The target is UPF0473 protein SP70585_0254 from Streptococcus pneumoniae.

Target sequence: MSHDHNHDHEERELITLVDEQGNETLFEILLTIDGKEEFGKNYVLLVPVNAEEDEDGQVEIQAYSFIENEDGTEGELQPIPEDSEDEWNMIEEVFNSFMEE

Starting nanobody, numbered sequentially along the chain: QVQLQESGGGLVQAGGSLRLSCAASGYTPNINDMGWYRQAPGKEREFVAAIYKDGSTKYADSVKGRFTISRDNAKNTVYLQMNSLKPEDTAVYYCAASQLSSSILTYYWGQGTQVTVSS

Co-folded model of the target and the binder:
Amino acid sequence: MSHDHNHDHEERELITLVDEQGNETLFEILLTIDGKEEFGKNYVLLVPVNAEEDEDGQVEIQAYSFIENEDGTEGELQPIPEDSEDEWNMIEEVFNSFMEE
Amino acid sequence: QVQLQESGGGLVQAGGSLRLSCAASGYTPNINDMGWYRQAPGKEREFVAAIYKDGSTKYADSVKGRFTISRDNAKNTVYLQMNSLKPEDTAVYYCAASQLSSSILTYYWGQGTQVTVSS
């Protein structure tokens, strides 16, 4: 059989974020970034699973930081300060490199 | 909300040049990354070039040495100077910009401008 069944079984990594009202939104983990050496934390970029680019072409990409727990599991996602220019520049460079592929 | 408007596309002979412009309007504080993507018929959209707030740039390998990206932060406008154009550069060129608010990076795309390179 062809490889096309594997699209339904792609290794998509998914996460659910819950807002203060209890609304759940399913996100795909687009990529993770190892920032431990430079920033002491890791990063994850998320895109909503059912987001469709509308006629205006707007897509929301969310980025969070986290620190690995001692047992190797991922810690809680934390907001990245808006004024942390070095972190955001690094995130966008990695994202643009990812889109090149 | 940010709106992006491309201009400068058109028909050009191979070996020629074009300069694309894209202006961001609407609610534009904290525009970080600006750049260009392109999509040829039947292909997926691909990265072309980006310029960051600090002026640093990144290019796809296929356009390095031929394309130059620049920006005017005061006007929230990005430019793409395309030299030594090839038929393979034929595509719709989309302006893109990122806007940061809190931990949310919103990525906006324009409607695109057609570039056609004839042999």
């Amino acid at each position: 059989m062809s490889h096309d069944h594997n699209h339904d079984h792609e290794e998509r990594e998914l996460i659910t974020l819950v807002d203060e009202q209890g609304n759940e939104t399913l996100f795909e983990i687009l990529l993770t970034i190892d920032g431990k050496e430079e920033f002491g934390k890791n990063y994850v970029l998320l895109v909503p699973v059912n987001a469709e680019e509308d006629e205006d072409g707007q897509v929301e990409i969310q980025a969070y930081s986290f620190i690995e727990n001692e047992d190797g599991t991922e810690g809680e996602l934390q907001p990245i300060p808006e004024d942390s220019e070095d972190e955001w520049n690094m995130i966008e460079e990695v994202f643009n490199s990812f889109m090149e592929e | 909300q940010v709106q992006l408007q491309e201009s400068g596309g058109g028909l050009v002979q191979a070996g020629g040049s074009l300069r694309l412009s894209c202006a961001a309007s609407g609610y534009t504080p904290n525009i970080n990354d600006m750049g260009w993507y392109r999509q040829a018929p039947g292909k997926e959209r691909e990265f072309v070039a980006a310029i960051y707030k600090d002026g640093s740039t990144k290019y796809a390998d296929s356009v390095k040495g031929r394309f130059t990206i620049s920006r005017d932060n005061a006007k929230n406008t990005v430019y793409l100077q395309m030299n030594s154009l090839k038929p393979e550069d034929t595509a719709v060129y989309y302006c893109a910009a990122s806007q940061l608010s809190s931990s949310i990076l919103t990525y906006y795309w324009g409607q695109g401008t057609q570039v056609t390179v004839s042999s």

All structures and binding outcomes here are computed predictions, not experimental measurements.

## Candidate 1

Q: The starting binder has no reliably modelled position on the target. Would mutating its aspartate 33 to threonine (CDR1), tyrosine 52 to lysine (CDR2) and tyrosine 107 to leucine (CDR3) tighten or loosen its grip?

A: Loosen it, by prediction, so the starting design stays. The placement remains uncertain, and no single mutation can be blamed.

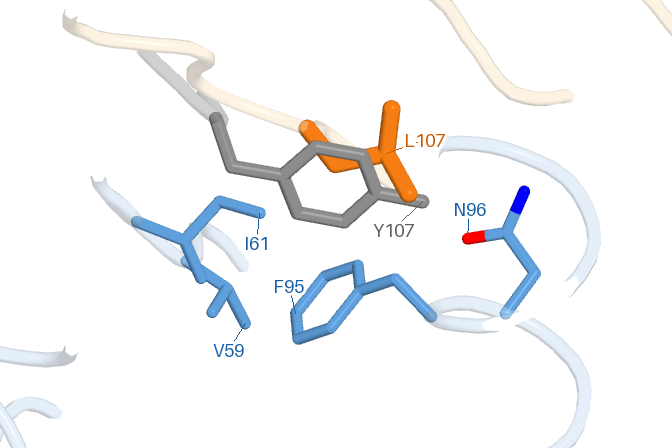
Tyrosine 107 to leucine, with the old side chain gray, the new one orange, and target Val59, Ile61, Phe95 and Asn96 blue. Throughout, dashed lines are the polar contacts of just the one model drawn; the discussion ignores those that don't recur across predictions.

## Candidate 2

Q: Does threonine 106 to lysine, in CDR3 of the same starting binder, improve binding?

A: No, it is predicted to be roughly neutral and is not kept. Neither version has dependable contacts to interpret.

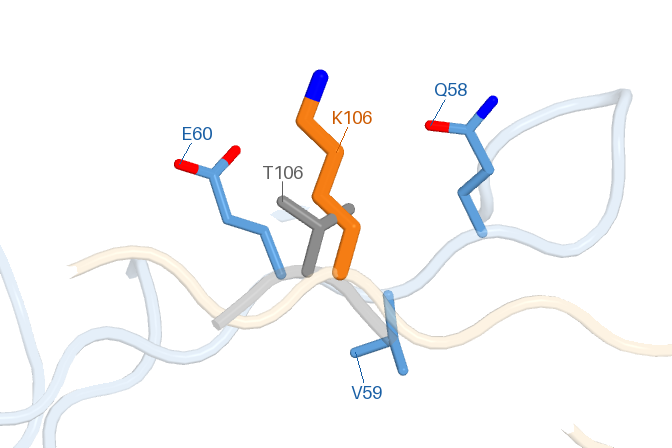
Threonine 106 to lysine, near target Gln58, Val59 and Glu60.

## Candidate 3

Q: The binder's Ser103, also in CDR3, has no established contacts. Might serine 103 to glycine be expected to make binding poorer?

A: No; it should bind far better, and this becomes the best design so far. The binder now takes a definite position. Gly103 only grazes target Glu82 and Trp88, so its own contacts do not explain the gain.

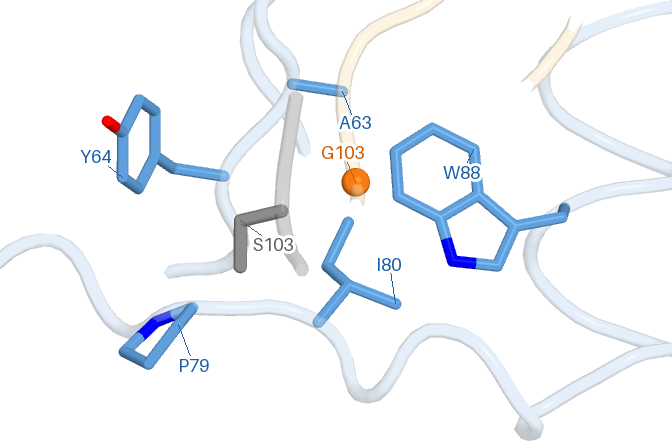
Serine 103 to glycine, near target Tyr64, Ile80 and Trp88.

## Candidate 4

Q: Next door, the binder's Ser102 hydrogen-bonds through its backbone to target Glu82. Does serine 102 to tyrosine help or harm?

A: It harms predicted binding and is dropped. The backbone bond survives, and binder Arg45 gains salt bridges to target Glu53 and Asp54. However, binder Leu105 and Leu107's predecessor in position, Tyr107, lose their packing on target Phe95 and Met99, which may matter more.

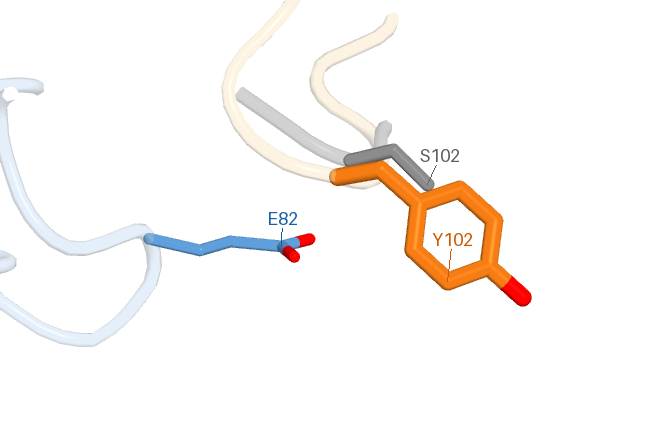
Serine 102 to tyrosine, beside target Glu82.

## Candidate 5

Q: The binder's Tyr52 lies against target Asn96 and Glu100 and hydrogen-bonds to the latter. Would tyrosine 52 to lysine alone tighten or loosen the grip?

A: Loosen it greatly, in the model, so Tyr52 stays. The binder no longer settles in one place. Although lysine could pair with glutamate, this design seems to depend on the tyrosine's ring and hydroxyl.

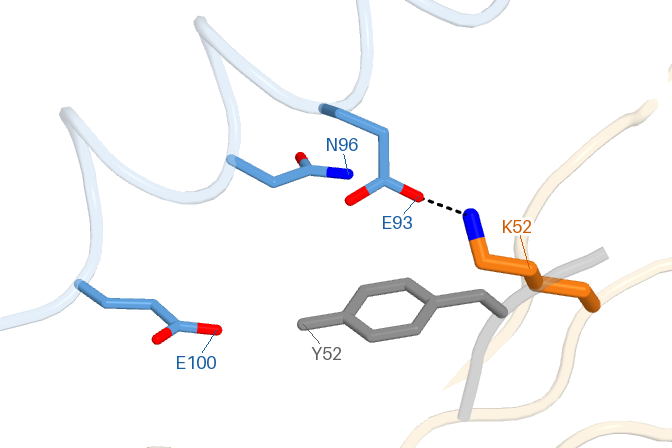
Tyrosine 52 to lysine, near target Glu93, Asn96 and Glu100.

## Candidate 6

Q: The binder's Asn30 (CDR1) and Ser98 (CDR3) make no lasting contact, while its Tyr107 pairs backbones with target Val59 and rests on Phe95 and Met99. Do asparagine 30 to glycine, serine 98 to threonine and tyrosine 107 to leucine together improve binding?

A: Yes, predicted binding improves, and all three carry forward. Thr98 reaches target Phe95, Leu107 retains the Val59 and Met99 contacts, and Gly30 stays unengaged. Binder Ser102 loses its bond to target Glu82. Threonine's extra methyl may improve the fit against the helix, but the credit cannot be divided.

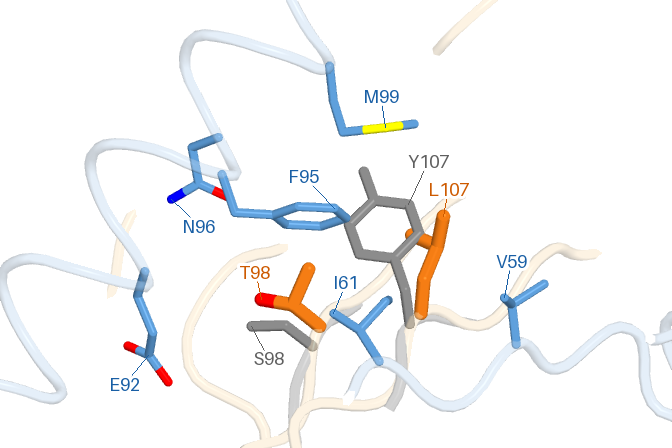
Tyrosine 107 to leucine and serine 98 to threonine, near target Val59, Phe95 and Met99.

## Candidate 7

Q: In CDR3, the binder's Tyr108 leans on target Gln58. Might tyrosine 108 to leucine be expected to weaken binding?

A: Yes, poorer binding is expected, and Tyr108 stays. Leucine still touches Gln58, but binder Tyr52 and Leu107 lose contact with target Asn96 and Met99, respectively. A flat ring may suit the glutamine's amide better than a branched chain does.

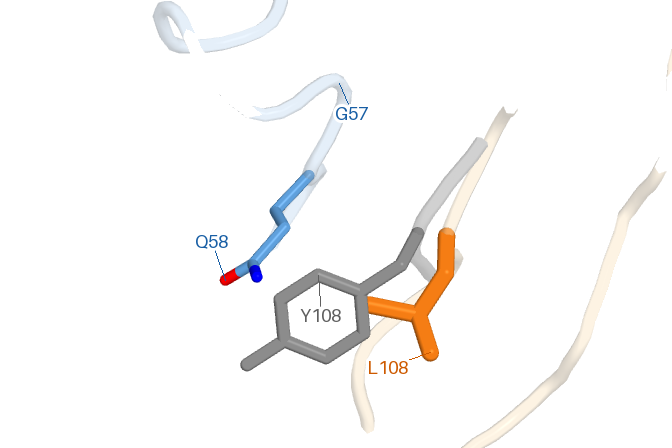
Tyrosine 108 to leucine, beside target Gly57 and Gln58.

## Candidate 8

Q: The binder's Tyr52 still touches target Asn96 and hydrogen-bonds to Glu100. Does tyrosine 52 to leucine help or harm?

A: It harms predicted binding severely and is discarded. The binder's placement becomes uncertain again, suggesting that hydrophobic bulk alone cannot replace tyrosine in this design.

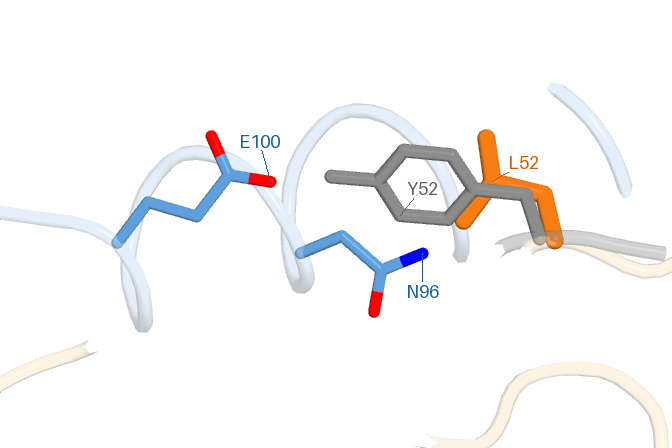
Tyrosine 52 to leucine, near target Asn96 and Glu100.

## Candidate 9

Q: The binder's Ser102 now only brushes target Glu82. Would serine 102 to tyrosine tighten or loosen the grip in this setting?

A: Loosen it, the prediction says, so serine stays. Tyr102 also hardly meets Glu82, and new contacts elsewhere, such as binder Gln1 with target Asp56, do not explain the decline.

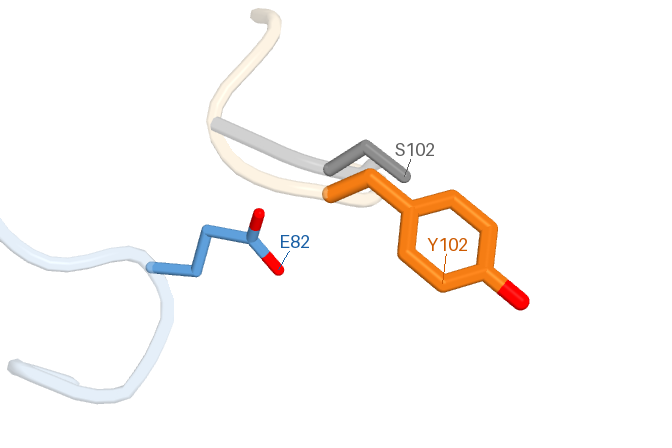
Serine 102 to tyrosine, with target Glu82.

## Candidate 10

Q: The binder's Gly103 skims target Glu82 and Trp88. Does glycine 103 to arginine improve binding?

A: No, the computed effect is roughly neutral, and glycine stays. Arginine packs against both residues and hydrogen-bonds to the backbone of target Ile80, while binder Tyr37 leaves target Met99. Gains and losses may cancel, but there appears to be room for a large side chain.

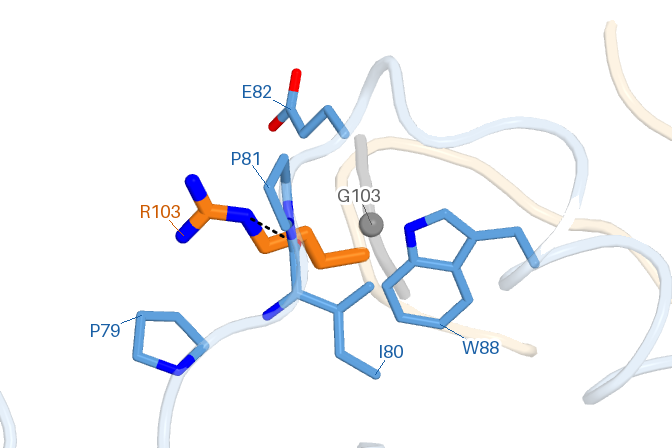
Glycine 103 to arginine, near target Ile80, Glu82 and Trp88.

## Candidate 11

Q: In CDR3, the binder's Ile104 sits against Glu60 on a target strand. Might isoleucine 104 to glutamine be expected to make binding poorer?

A: No; it should bind better, and this becomes the best design so far. Gln104 keeps the Glu60 contact and hydrogen-bonds to the backbone of target Ile61. Binder Leu105 now packs against Ile61 too, while binder Tyr52 leaves target Asn96. An amide probably suits this polar strand edge better than a hydrocarbon.

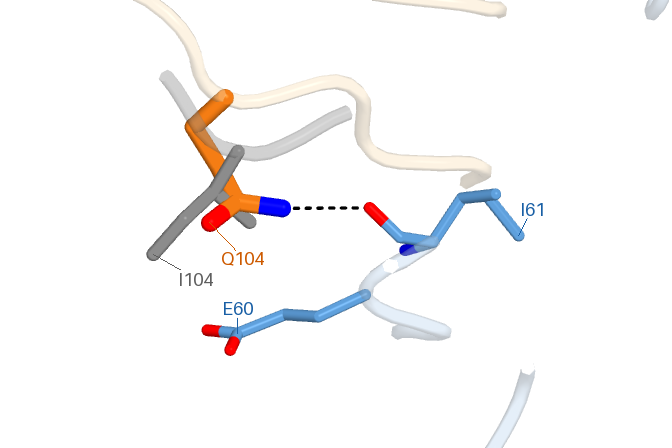
Isoleucine 104 to glutamine, beside target Glu60 and Ile61.

## Candidate 12

Q: The binder's Pro29, in CDR1, has no persistent target contact. Does proline 29 to glutamate help or harm?

A: Neither, really, by prediction, and it is not adopted. Contacts shift elsewhere, but Glu29 also stays off the target, which probably explains the indifference.

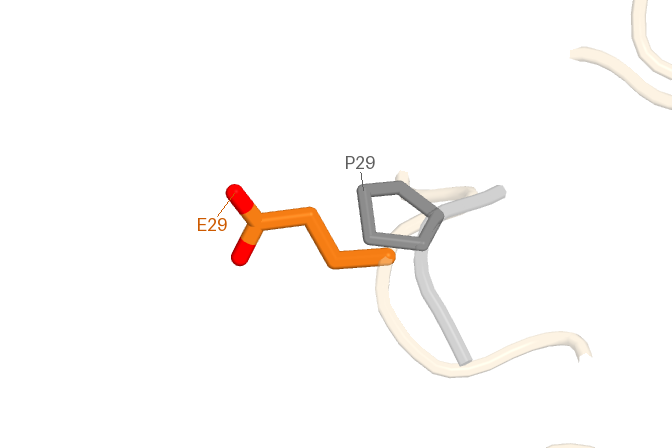
Proline 29 to glutamate, with no target residue close enough to draw.

## Candidate 13

Q: The binder's Tyr108 still rests on target Gln58. Would tyrosine 108 to glutamine tighten or loosen the grip?

A: Loosen it, in the model, so tyrosine remains. Gln108 keeps that contact and adds hydrogen bonds to the backbone of target Asp56 and Gly57. Yet binder Tyr37 and Trp109 come off target Met99, and binder Leu100 off target Glu92. The new bonds may come at the expense of helix packing.

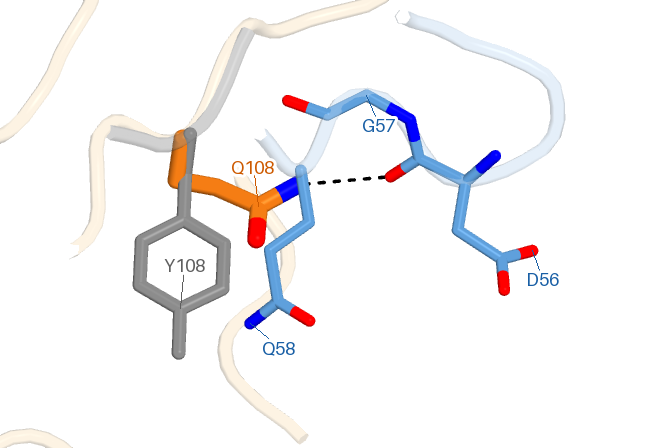
Tyrosine 108 to glutamine, near target Asp56, Gly57 and Gln58.

## Candidate 14

Q: The binder's Ala50 (CDR2) grazes target Glu100, its Thr98 touches target Glu92 and Phe95 and hydrogen-bonds to Asn96, and its Thr106 meets target Gln58. Do alanine 50 to lysine, threonine 98 to asparagine and threonine 106 to valine together improve binding?

A: No, predicted binding is slightly worse, and none is kept. Lys50 gains a salt bridge to target Glu100 and a hydrogen bond to Asn96, Asn98 loses target Glu92, and Val106 adds target Glu60. Binder Tyr52 stops packing on Glu100, and binder Gln104 loses its bond to target Ile61. The losses may narrowly outweigh the gains, though no one mutation is isolated.

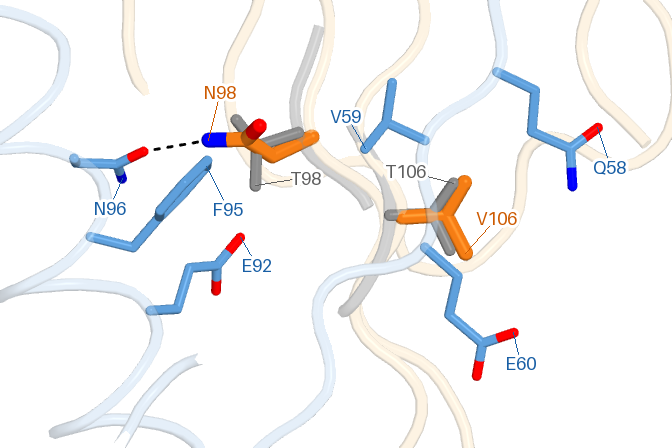
Threonine 98 to asparagine and threonine 106 to valine, near target Gln58, Glu60, Phe95 and Asn96.

## Candidate 15

Q: The binder's Thr106 lies against target Gln58, near acidic Glu60. Might threonine 106 to arginine be expected to weaken binding?

A: Yes, far poorer binding is expected, so threonine stays. Arginine contacts Glu60 instead, without a salt bridge. Binder Tyr37 and Leu100 lose packing on target Met99 and Glu92, and binder Gln104 trades its bond to target Ile61 for one to Glu60. The long side chain may unsettle the docked loop; lysine's earlier neutrality comes from a design with no clear fit to disturb.

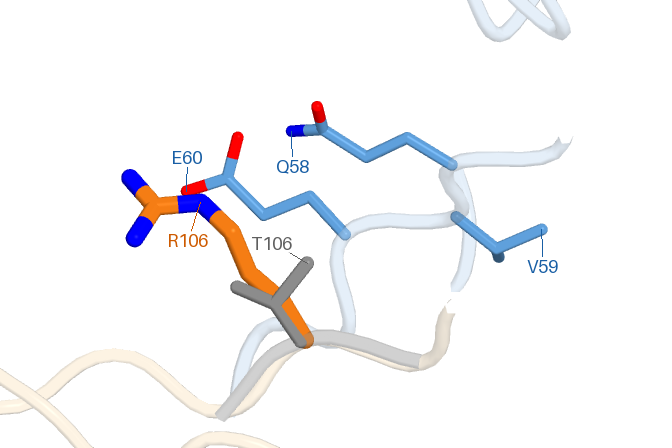
Threonine 106 to arginine, beside target Gln58, Val59 and Glu60.

## Candidate 16

Q: In CDR3, the binder's Leu100 nestles against target Trp88 and Glu92. Does leucine 100 to glutamine help or harm?

A: It harms modelled binding and is dropped. Gln100 still touches Trp88 and hydrogen-bonds to Glu92, but binder Tyr37 and Trp109 leave target Met99, and binder Gln104 loses its bond to target Ile61. A nonpolar side chain probably seats the loop better on this helix.

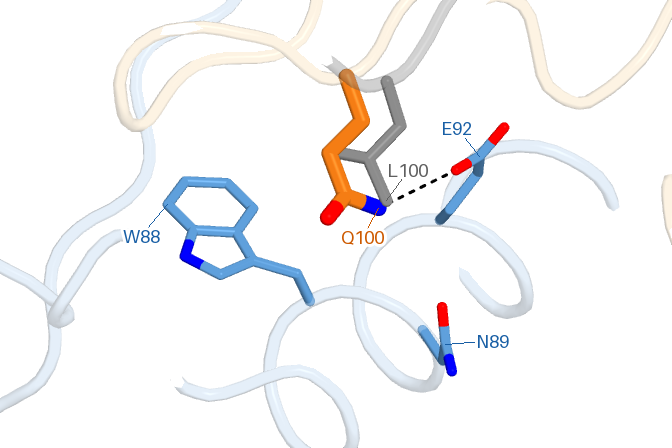
Leucine 100 to glutamine, near target Trp88, Asn89 and Glu92.

## Candidate 17

Q: The binder's Tyr52 now engages only target Glu100, through packing and a hydrogen bond. Would tyrosine 52 to lysine tighten or loosen the grip here?

A: Tighten it slightly, by prediction, making this the best design so far. Lys52 merely brushes target Glu93, while binder Ala50 and Thr98 gain packing on target Glu100 and Asn96. Binder Asp33 swaps one like-charged target neighbour, Glu92, for another, Glu100. The mutations kept since candidate 5 may now hold the binder without tyrosine, letting a positive charge modestly complement the acidic helix.

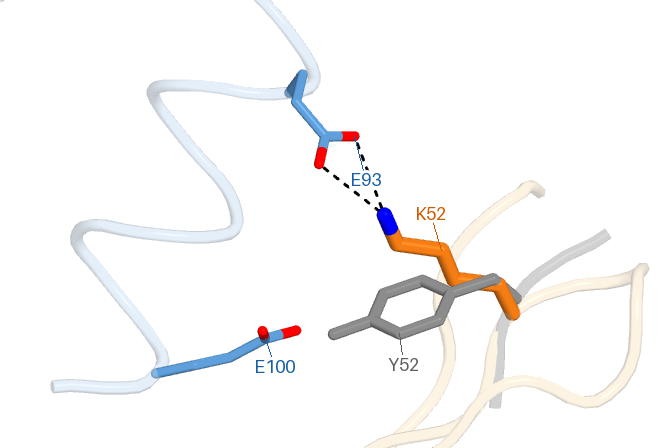
Tyrosine 52 to lysine, near target Glu93 and Glu100.

## Candidate 18

Q: With the binder's Tyr108 against target Gln58, does tyrosine 108 to histidine improve binding?

A: No, it is predicted to be roughly neutral, and tyrosine stays. Histidine preserves the Gln58 contact, though binder Ala50 loses its packing on target Glu100. Given the leucine and glutamine results, a flat aromatic ring seems to be what counts.

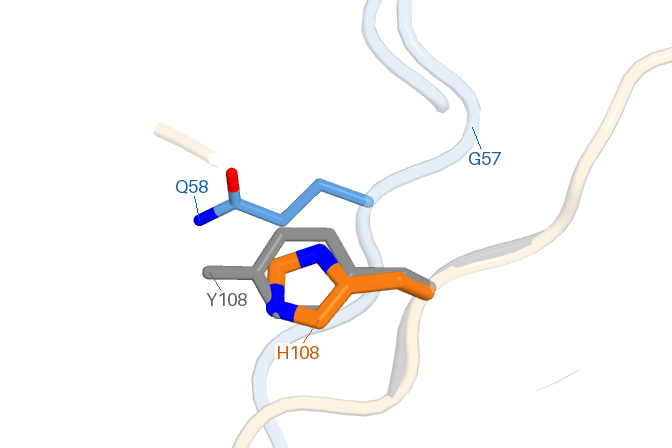
Tyrosine 108 to histidine, beside target Gly57 and Gln58.

## Candidate 19

Q: The binder's Gly103 still scarcely reaches target Glu82 and Trp88. Might glycine 103 to phenylalanine be expected to make binding poorer?

A: No; binding should be similar, and glycine is retained. Phenylalanine lies against both residues, and binder Tyr37 gains a hydrogen bond to the backbone of target Met99. As with arginine, filling this space appears to add little.

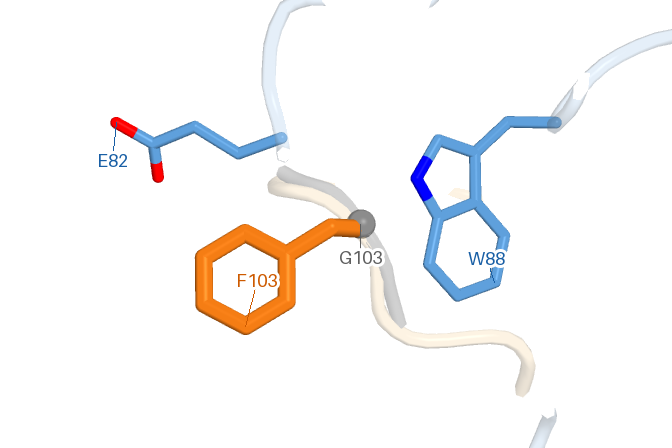
Glycine 103 to phenylalanine, near target Glu82 and Trp88.

## What the target wants

The best design overall is candidate 17, predicted to bind far better than the start, with a confidently modelled interface. It carries asparagine 30 to glycine, tyrosine 52 to lysine, serine 98 to threonine, serine 103 to glycine, isoleucine 104 to glutamine and tyrosine 107 to leucine.

Final sequence: QVQLQESGGGLVQAGGSLRLSCAASGYTPGINDMGWYRQAPGKEREFVAAIKKDGSTKYADSVKGRFTISRDNAKNTVYLQMNSLKPEDTAVYYCAATQLSSGQLTLYWGQGTQVTVSS

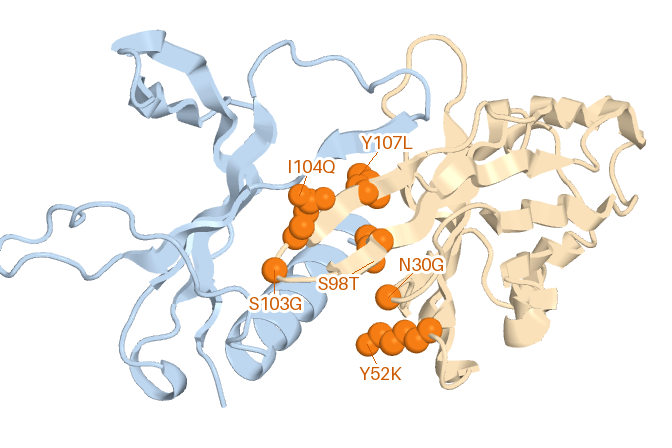
The final complex, with the target pale blue, the binder pale orange and the mutated side chains as orange spheres.

The predictions favor a binder that pairs with the target's strand while covering its helix. Binder Leu105, Leu107 and Trp109 make backbone hydrogen bonds to target Ile61, Val59 and Gly57. Along this stretch, the preferred side chains are a polar amide at binder position 104, a compact threonine at 106 and an aromatic ring at 108.

Against the helix, the predictions favor largely nonpolar packing: binder Leu100 on target Trp88 and Glu92, binder Thr98, Leu105 and Leu107 on target Phe95, and the binder's framework residues Tyr37 and Trp109 on target Met99. Binder Asp33 and Thr98 hydrogen-bond to target Asn96, while binder Phe47, Ala50 and Lys58 surround target Glu100. Binder position 52 depends on context, needing tyrosine in earlier designs and slightly preferring lysine later. At 103, glycine far outperforms the starting serine, although arginine and phenylalanine later do about as well as glycine.

The binder residues to avoid, by these predictions, are tyrosine at 102, arginine at 106, glutamine at 100, leucine or glutamine at 108 and, where tested, leucine at 52. Extra hydrogen bonds and salt bridges bring no predicted gain in the candidates that also lose packing on target Met99.